# A nanobody against a bacterial transcription activator's effector binding domain

The target is the effector binding domain of a bacterial transcription activator from Planctomycetaceae.

Target sequence: MQEFKVIPHQSIGPIHLGMLRDNVRQIFGYPNSVEQAHVKWGIHWPDRDFFFRNAFQVTYNSEFEVTHIEVASEPDYVVTFAGINVHTANPREVIAALEKLAPVDNEFREYPVNLWSPDLDLNLFRSQTNDGNFETIGISIPTS

Starting nanobody (both chains are numbered sequentially): EVQLVESGGGLVQAGGSLRLSCVASGITSISDYVAWYRQPPGNERDWVATILEDVTVYADSVKGRFTVSRDNAKNTLYLQMNSLEPEDTATYYCWDFEYDIWGQGTLVTVSS

Structure prediction before any mutation:
């Protein structure tokens, strides 16, 4: 059982923001599935690789550098943020810990289903508003 | 007993600099996840900066003026504050995530 630490502005586990796609694939091997960059209905969809039964998603820019990492629960690893298991811990405790480390955008339209921490460029997502556990955690390259 | 003690506050002119210290005692090392907060007089506590292992993140209001660092051998967290403005007047607190403890605070007053 591997531990993949979430470090904002840097990495989730061994995969770093800004890393080249070829290096990601050297670390994780061949992806389970691949989404090619395309335009559909006026929306630009980026290149993405999916690993670990599609639970570990890596998004690339046009230079094939990692711009976003989004990770769901998976039997082969545990995802931790500040020592907390993001997928199994009480979501109120996850939110409280996050808020102590940096502000959460309480005015974000999808709050609290999709929590956004702008200073950390970090999101936490769940499909329901019923206080269920978070399904994914993601980090992005800083926008500024 | 685990304690955090801030020091280095005082009165300074606008444009000046101060360096704050936060010394941890009762533990062998300050945690990998630590933060600085400040509370302006009569206001709520505001986030200033966080160290997450080897990554440092700053509030927009202090970027480029404040720098956080740590000296693990001394169990000390530092906040270097440059180009101080009257709006930086506050009691400054350090916080340790692992122990969920706050220091007593050190007052910084920036005069115009």
């Amino acid at each position: 059982m591997q531990e993949f630490k979430v470090i904002p502005h840097q990495s989730i586990g061994p995969i770093h923001l800004g890393m080249l796609r070829d290096n990601v694939r050297q670390i994780f091997g061949y992806p389970n599935s691949v989404e090619q960059a395309h335009v559909k209905w006026g929306i630009h969809w980026p290149d993405r690789d999916f690993f670990f039964r599609n639970a570990f998603q890596v998004t690339y820019n046009s230079e094939f550098e990692v711009t976003h990492i989004e990770v769901a629960s998976e039997p082969d690893y545990v995802v931790t943020f500040a020592g907390i298991n993001v997928h199994t811990a009480n979501p109120r405790e996850v939110i409280a810990a996050l808020e102590k480390l940096a502000p959460v955008d309480n005015e974000f339209r999808e709050y609290p289903v999709n929590l956004w921490s702008p200073d950390l460029d970090l999101n936490l997502f769940r499909s329901q508003t019923n206080d269920g556990n978070f399904e994914t955690i993601g980090i992005s390259i800083p926008t500024s | 007993e685990v304690q955090l003690v801030e020091s280095g506050g005082g009165l300074v002119q606008a444009g000046g600099s101060l360096r704050l210290s936060c010394v941890a005692s009762g533990i062998t090392s300050i945690s990998d996840y630590v933060a600085w907060y400040r509370q302006p007089p009569g206001n709520e506590r505001d986030w200033v900066a966080t160290i997450l292992e080897d990554v440092t993140v700053y509030a927009d209001s202090v970027k480029g003026r404040f720098t956080v660092s740590r000296d693990n051998a001394k169990n000390t967290l530092y906040l270097q504050m440059n180009s101080l403005e009257p709006e930086d007047t506050a009691t400054y607190y350090c916080w340790d995530f692992e122990y969920d403890i706050w220091g007593q605070g050190t007052l910084v007053t920036v005069s115009s």

All structures and binding outcomes here are computed predictions, not measurements.

## The CDRs around target A82, L101 and K5

Step 1 is Y33L/F97L. The binder's Y33, in CDR1, rests against target A82, while F97, in CDR3, touches target A82, A97 and L101. Grafting the pair onto the starting design greatly loosens its predicted grip. No reliable pose emerges. Removing both rings may leave too little surface against A82, but this step cannot separate their effects.

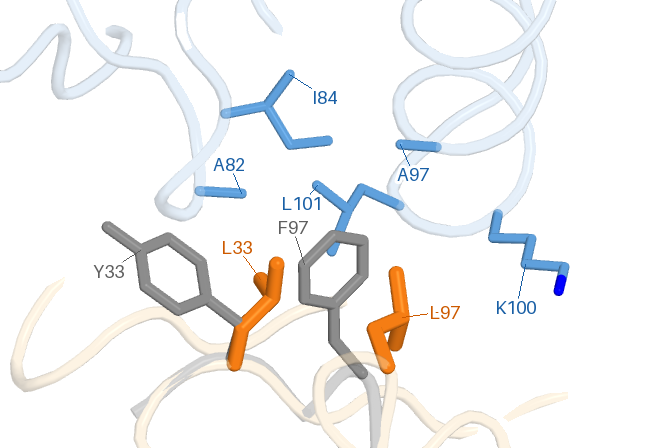
Y33L/F97L overlaid on the earlier pose near target A82, A97 and L101, with old side chains gray, new ones orange and target residues blue. The close-ups each come from a single predicted structure, whose polar contacts are dashed; only those that persist from model to model count as bonds in the text.

Step 2 is A35Y/E53D. A35 in CDR1 has no consistent target contact, and E53 in CDR2 forms a salt bridge with target K5. Against the starting design, the variant is predicted to bind far more weakly, with no dependable pose. Tyrosine could crowd the space that held alanine, and aspartate has a shorter reach, but neither cause is isolated.

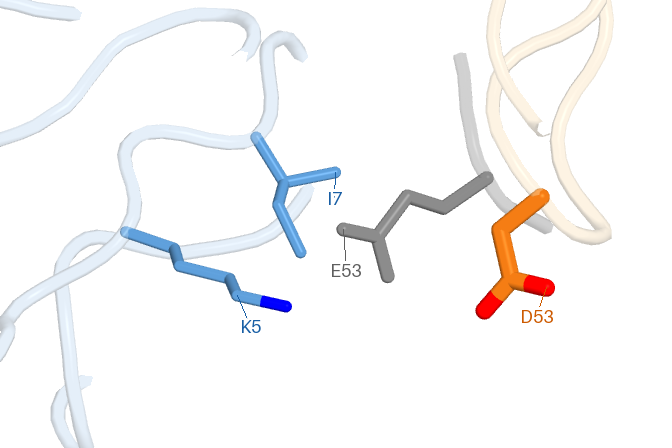
E53D overlaid on the earlier pose, beside target K5 and I7.

Step 3 is T50I/F97L. T50 in CDR2 lies against target L101 and hydrogen-bonds to its backbone, and F97 touches target A82, A97 and L101. In the model, this variant looks like a much worse binder than the starting design. Its placement is uncertain. Isoleucine lacks threonine's hydroxyl and might leave a backbone group without a partner, though the paired replacement prevents a firm attribution.

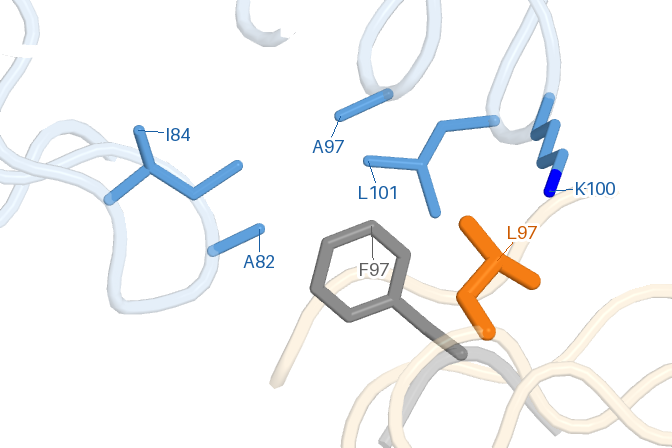
F97L overlaid on the earlier pose, near target A82, A97 and L101.

## CDR2 and the pocket by target P8

Step 4 is L52Y/T56L, both in CDR2. L52 touches target P8 and L101, while T56 has no regular contact. Introduced into the binder, the pair improves predicted affinity and becomes the best design so far.

Y52 hydrogen-bonds to the backbone of target V6 and A82 and sits among I7, P8, F81, A82 and L101. L56 stays off the target. Elsewhere, binder T50 stops packing against L101, and binder D54 and V55 lose target Q10. Tyrosine probably outweighs those losses because its ring fills a nonpolar pocket while its hydroxyl reaches exposed backbone, although L56 may contribute indirectly.

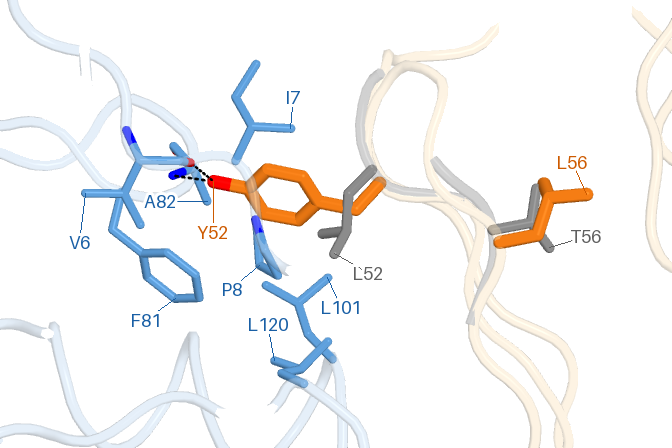
L52Y/T56L with target V6, I7, P8, F81, A82 and L101.

## The flanks at target H9, A82 and K100

Step 5 is V55M/D100G. V55 in CDR2 touches target H9, and the binder's D100, in CDR3, forms a salt bridge with target K100. The resulting binder is predicted to be far looser than the best design so far, and the model cannot place it with confidence. Glycine removes the charge and makes the loop more flexible. Either effect could be costly, as could methionine's extra length.

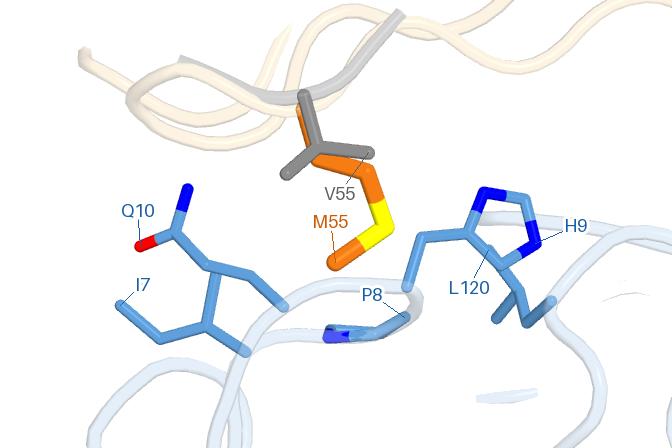
V55M overlaid on the earlier pose, near target H9 and Q10.

Step 6 is Y33P alone, replacing the CDR1 ring that rests on target A82. Swap it in and the binder ends up much weaker in the prediction, without a credible pose. Proline both removes the ring and constrains the backbone, so lost packing and a distorted loop are both plausible causes.

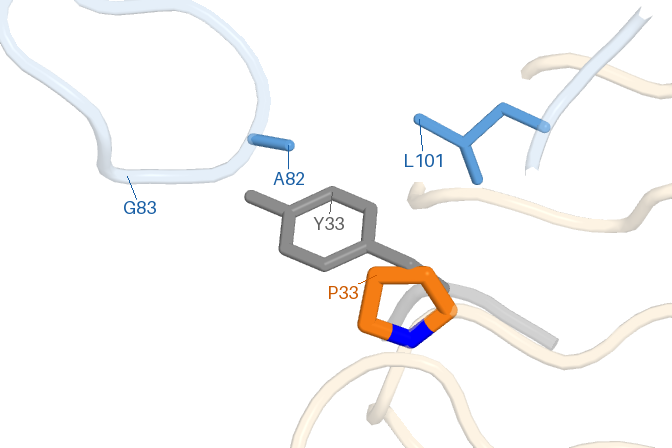
Y33P overlaid on the earlier pose, near target A82, G83 and L101.

Step 7 is D100Y alone, at the binder's salt bridge to target K100. Grafting it onto the best design so far sharply loosens the modelled grip, and no trustworthy pose remains. The lysine probably needs a compact acidic partner, for which a bulky neutral ring is a poor substitute.

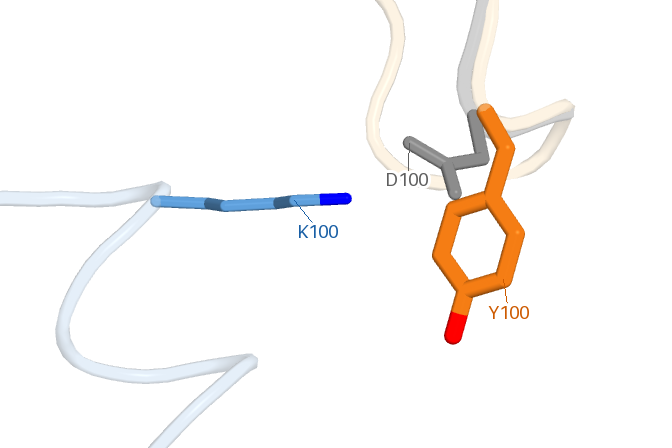
Binder D100Y overlaid on the earlier pose, beside target K100.

## CDR2, CDR3 and their neighbors

Step 8 is Y52M/V57H. The binder's Y52 occupies the pocket by target P8 and bonds to its backbone, while V57 touches target H9, D119 and L120. Against the best design so far, the variant is expected to bind far more weakly. No convincing pose is found. Methionine cannot reproduce the hydroxyl's bonds, and histidine puts a polar ring where a small hydrophobe sat. Either could account for the loss.

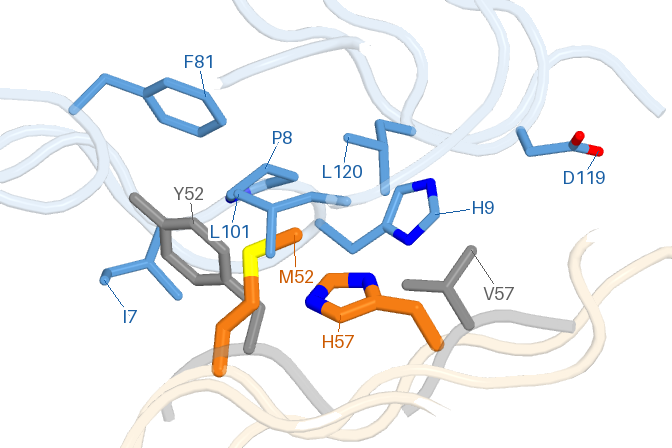
Y52M/V57H with target P8, H9, F81, L101, D119 and L120.

Step 9 is W95L/D100S, both in CDR3. W95 lies against target K100, and D100 pairs with its charge. This variant looks like a much worse binder in the model, which cannot settle on a pose. The likely problem is that the lysine loses both its aromatic support and its counter-charge.

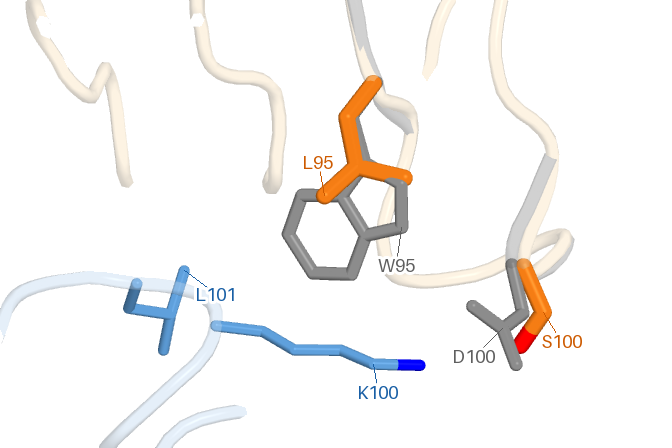
W95L/D100S overlaid on the earlier pose, with target K100 and L101.

Step 10 is T28D/V57I. T28 in CDR1 makes no lasting contact, and V57 in CDR2 touches target H9, D119 and L120. Together the replacements improve predicted affinity, and both are carried forward. I57 keeps the same neighbors, and D28 remains off the target. The extra carbon of isoleucine may give a snugger fit, but the contacts do not show which replacement helps.

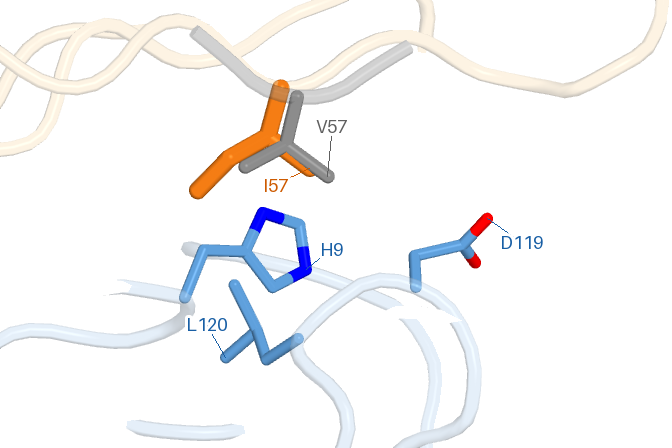
V57I against target H9, D119 and L120.

Step 11 is F97L alone. In the best design so far, the binder's F97 touches target A82, I84 and A97. The resulting binder is predicted to be tighter, and it becomes the new reference. L97 retains only target A97, so added contact does not explain the gain. A smaller side chain may let its neighbors settle better. The losses in steps 1 and 3 may therefore have come from Y33L and T50I, or leucine may suit this position only after the intervening changes.

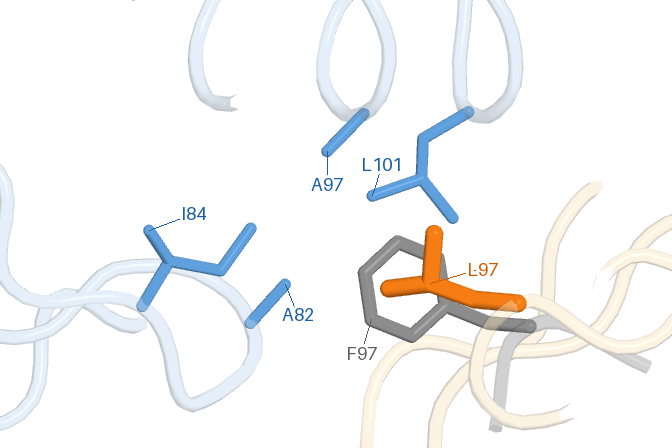
Binder F97L with target A82, I84, A97 and L101.

Step 12 is Y52I/I57V. The binder's Y52 bonds to the backbone of target V6 and A82 while filling the pocket, and I57 touches target H9, D119 and L120. Swap in the pair and the binder ends up far weaker by prediction.

I52 reaches only P8, whereas V57 keeps all of I57's partners. Binder W47 and W95 lose target L101, although Y33 gains it and V55 picks up target I7 and Q10. Valine at 57 was already tolerated in step 4, so the missing tyrosine is the likelier cause.

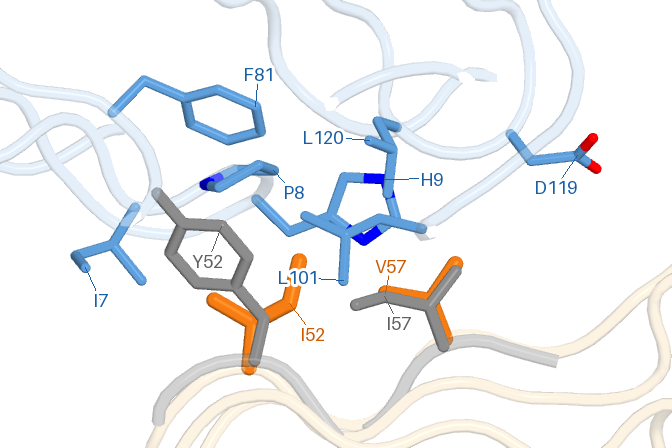
Y52I/I57V with target P8, H9, L101, D119 and L120.

## The loops behind the interface

Step 13 is I30L/D96E, in CDR1 and CDR3. Neither original residue contacts the target consistently. Grafting them onto the best design so far improves its predicted grip, and both are kept. The new side chains also stay off the target, but the binder's framework Y37 gains a hydrogen bond to the backbone of target E99. A small shift in seating could be responsible, though neither replacement can be credited alone.

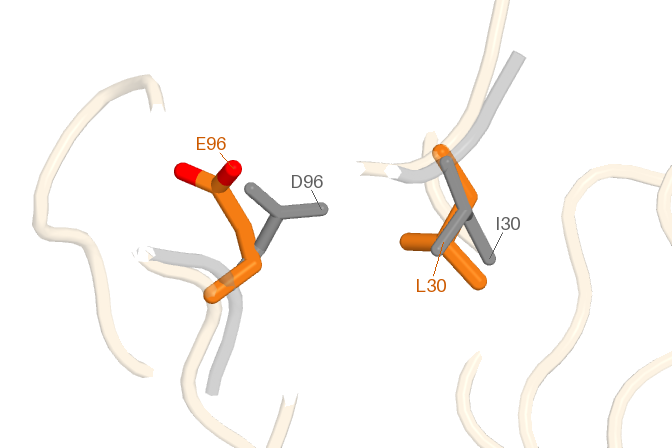
I30L/D96E, with no target residue close enough to be drawn.

## The P8 pocket and its rim

Step 14 is Y52I/L97W. The binder's Y52 supplies the pocket packing and backbone bonds, and L97 touches target A97. Against the best design so far, the variant is predicted to bind much more weakly.

I52 touches only target P8 and L101, while W97 spreads across target A82, I84 and A97. Binder Y33, E53 and V55 gain contacts, and Y37 stops packing on target K100. The added surface apparently cannot make up for the tyrosine, and tryptophan's own effect remains unknown.

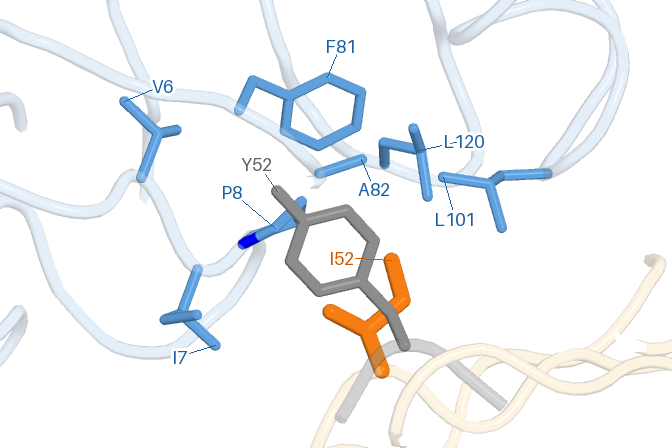
Y52I among target V6, I7, P8, F81, A82 and L101.

Step 15 is Y52V/I57L, replacing the binder's pocket tyrosine and the isoleucine against target H9, D119 and L120. The variant looks like a far worse binder in the model.

V52 only grazes target I7, P8 and L101, and L57 loses D119. Binder Y33 gains target L101, but Y37, W47 and L97 lose packing on target K100, L101 and A97 respectively. An underfilled pocket probably unsettles the wider interface, with leucine's different shape at 57 possibly adding to the cost.

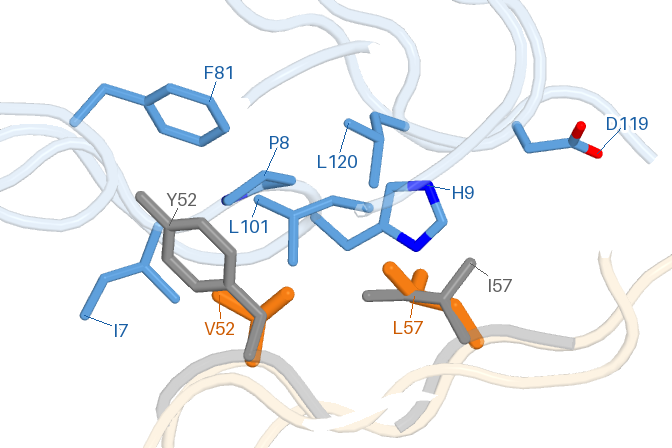
Y52V/I57L with target I7, P8, H9, L101, D119 and L120.

Step 16 is E53L, at the binder's salt bridge to target K5. Introduced into the binder, it leaves predicted affinity about the same, and E53 is retained. L53 gives up K5 and lies against target I7, so nonpolar contact seems to compensate for the charge pair. This also makes A35Y the stronger suspect in step 2, though aspartate was never tested alone.

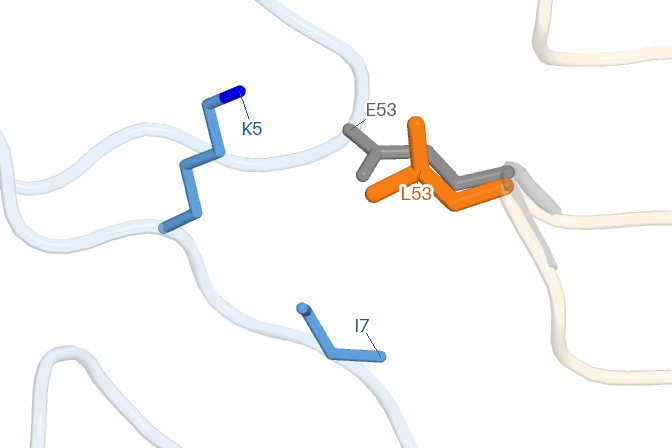
E53L beside target K5 and I7.

## What the target wants

The best design overall comes from step 13 and carries T28D/I30L/L52Y/T56L/V57I/D96E/F97L. It has a confident modelled interface and is predicted to bind far better than the start.

Final sequence: EVQLVESGGGLVQAGGSLRLSCVASGIDSLSDYVAWYRQPPGNERDWVATIYEDVLIYADSVKGRFTVSRDNAKNTLYLQMNSLEPEDTATYYCWELEYDIWGQGTLVTVSS

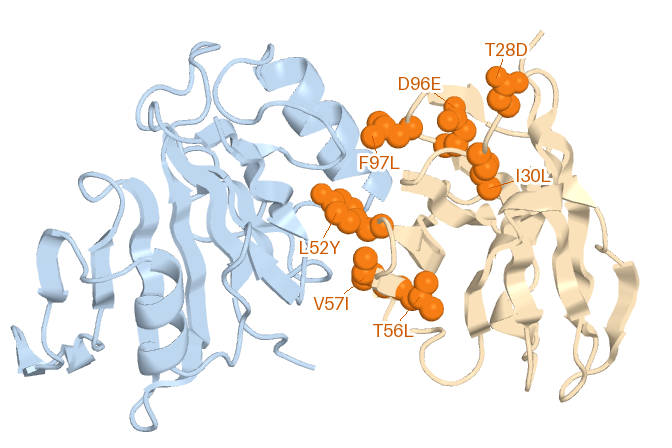
The final complex, with the target pale blue, the binder pale orange and side chains that differ from the start as orange spheres.

The predictions favor tyrosine at binder position 52, with its ring among target I7, P8, F81, A82 and L101 and its hydroxyl within reach of the V6 and A82 backbone. Every variant that replaces it with an aliphatic residue fares much worse, though each carries a second replacement.

At the target's helix, they favor binder D100 opposite K100, with W95 alongside and the modest bulk of leucine at 97. Binder Y37, W47 and T50 hydrogen-bond to the backbone of target E99 to L101 and appear worth preserving, although Y37 and W47 are never varied. On the flanks, the favored residues are tyrosine at 33 against target A82 and a branched hydrophobe, isoleucine in the best design, at 57 against target H9, D119 and L120. Position 53 accepts either glutamate or leucine.

The predictions argue against proline at 33, a neutral residue at 100 and an underfilled pocket at 52. Bulk at 35 and loss of the hydroxyl at 50 are less certain hazards. Binder D60 remains near the like-charged target D119, a possible repulsion that no step tests.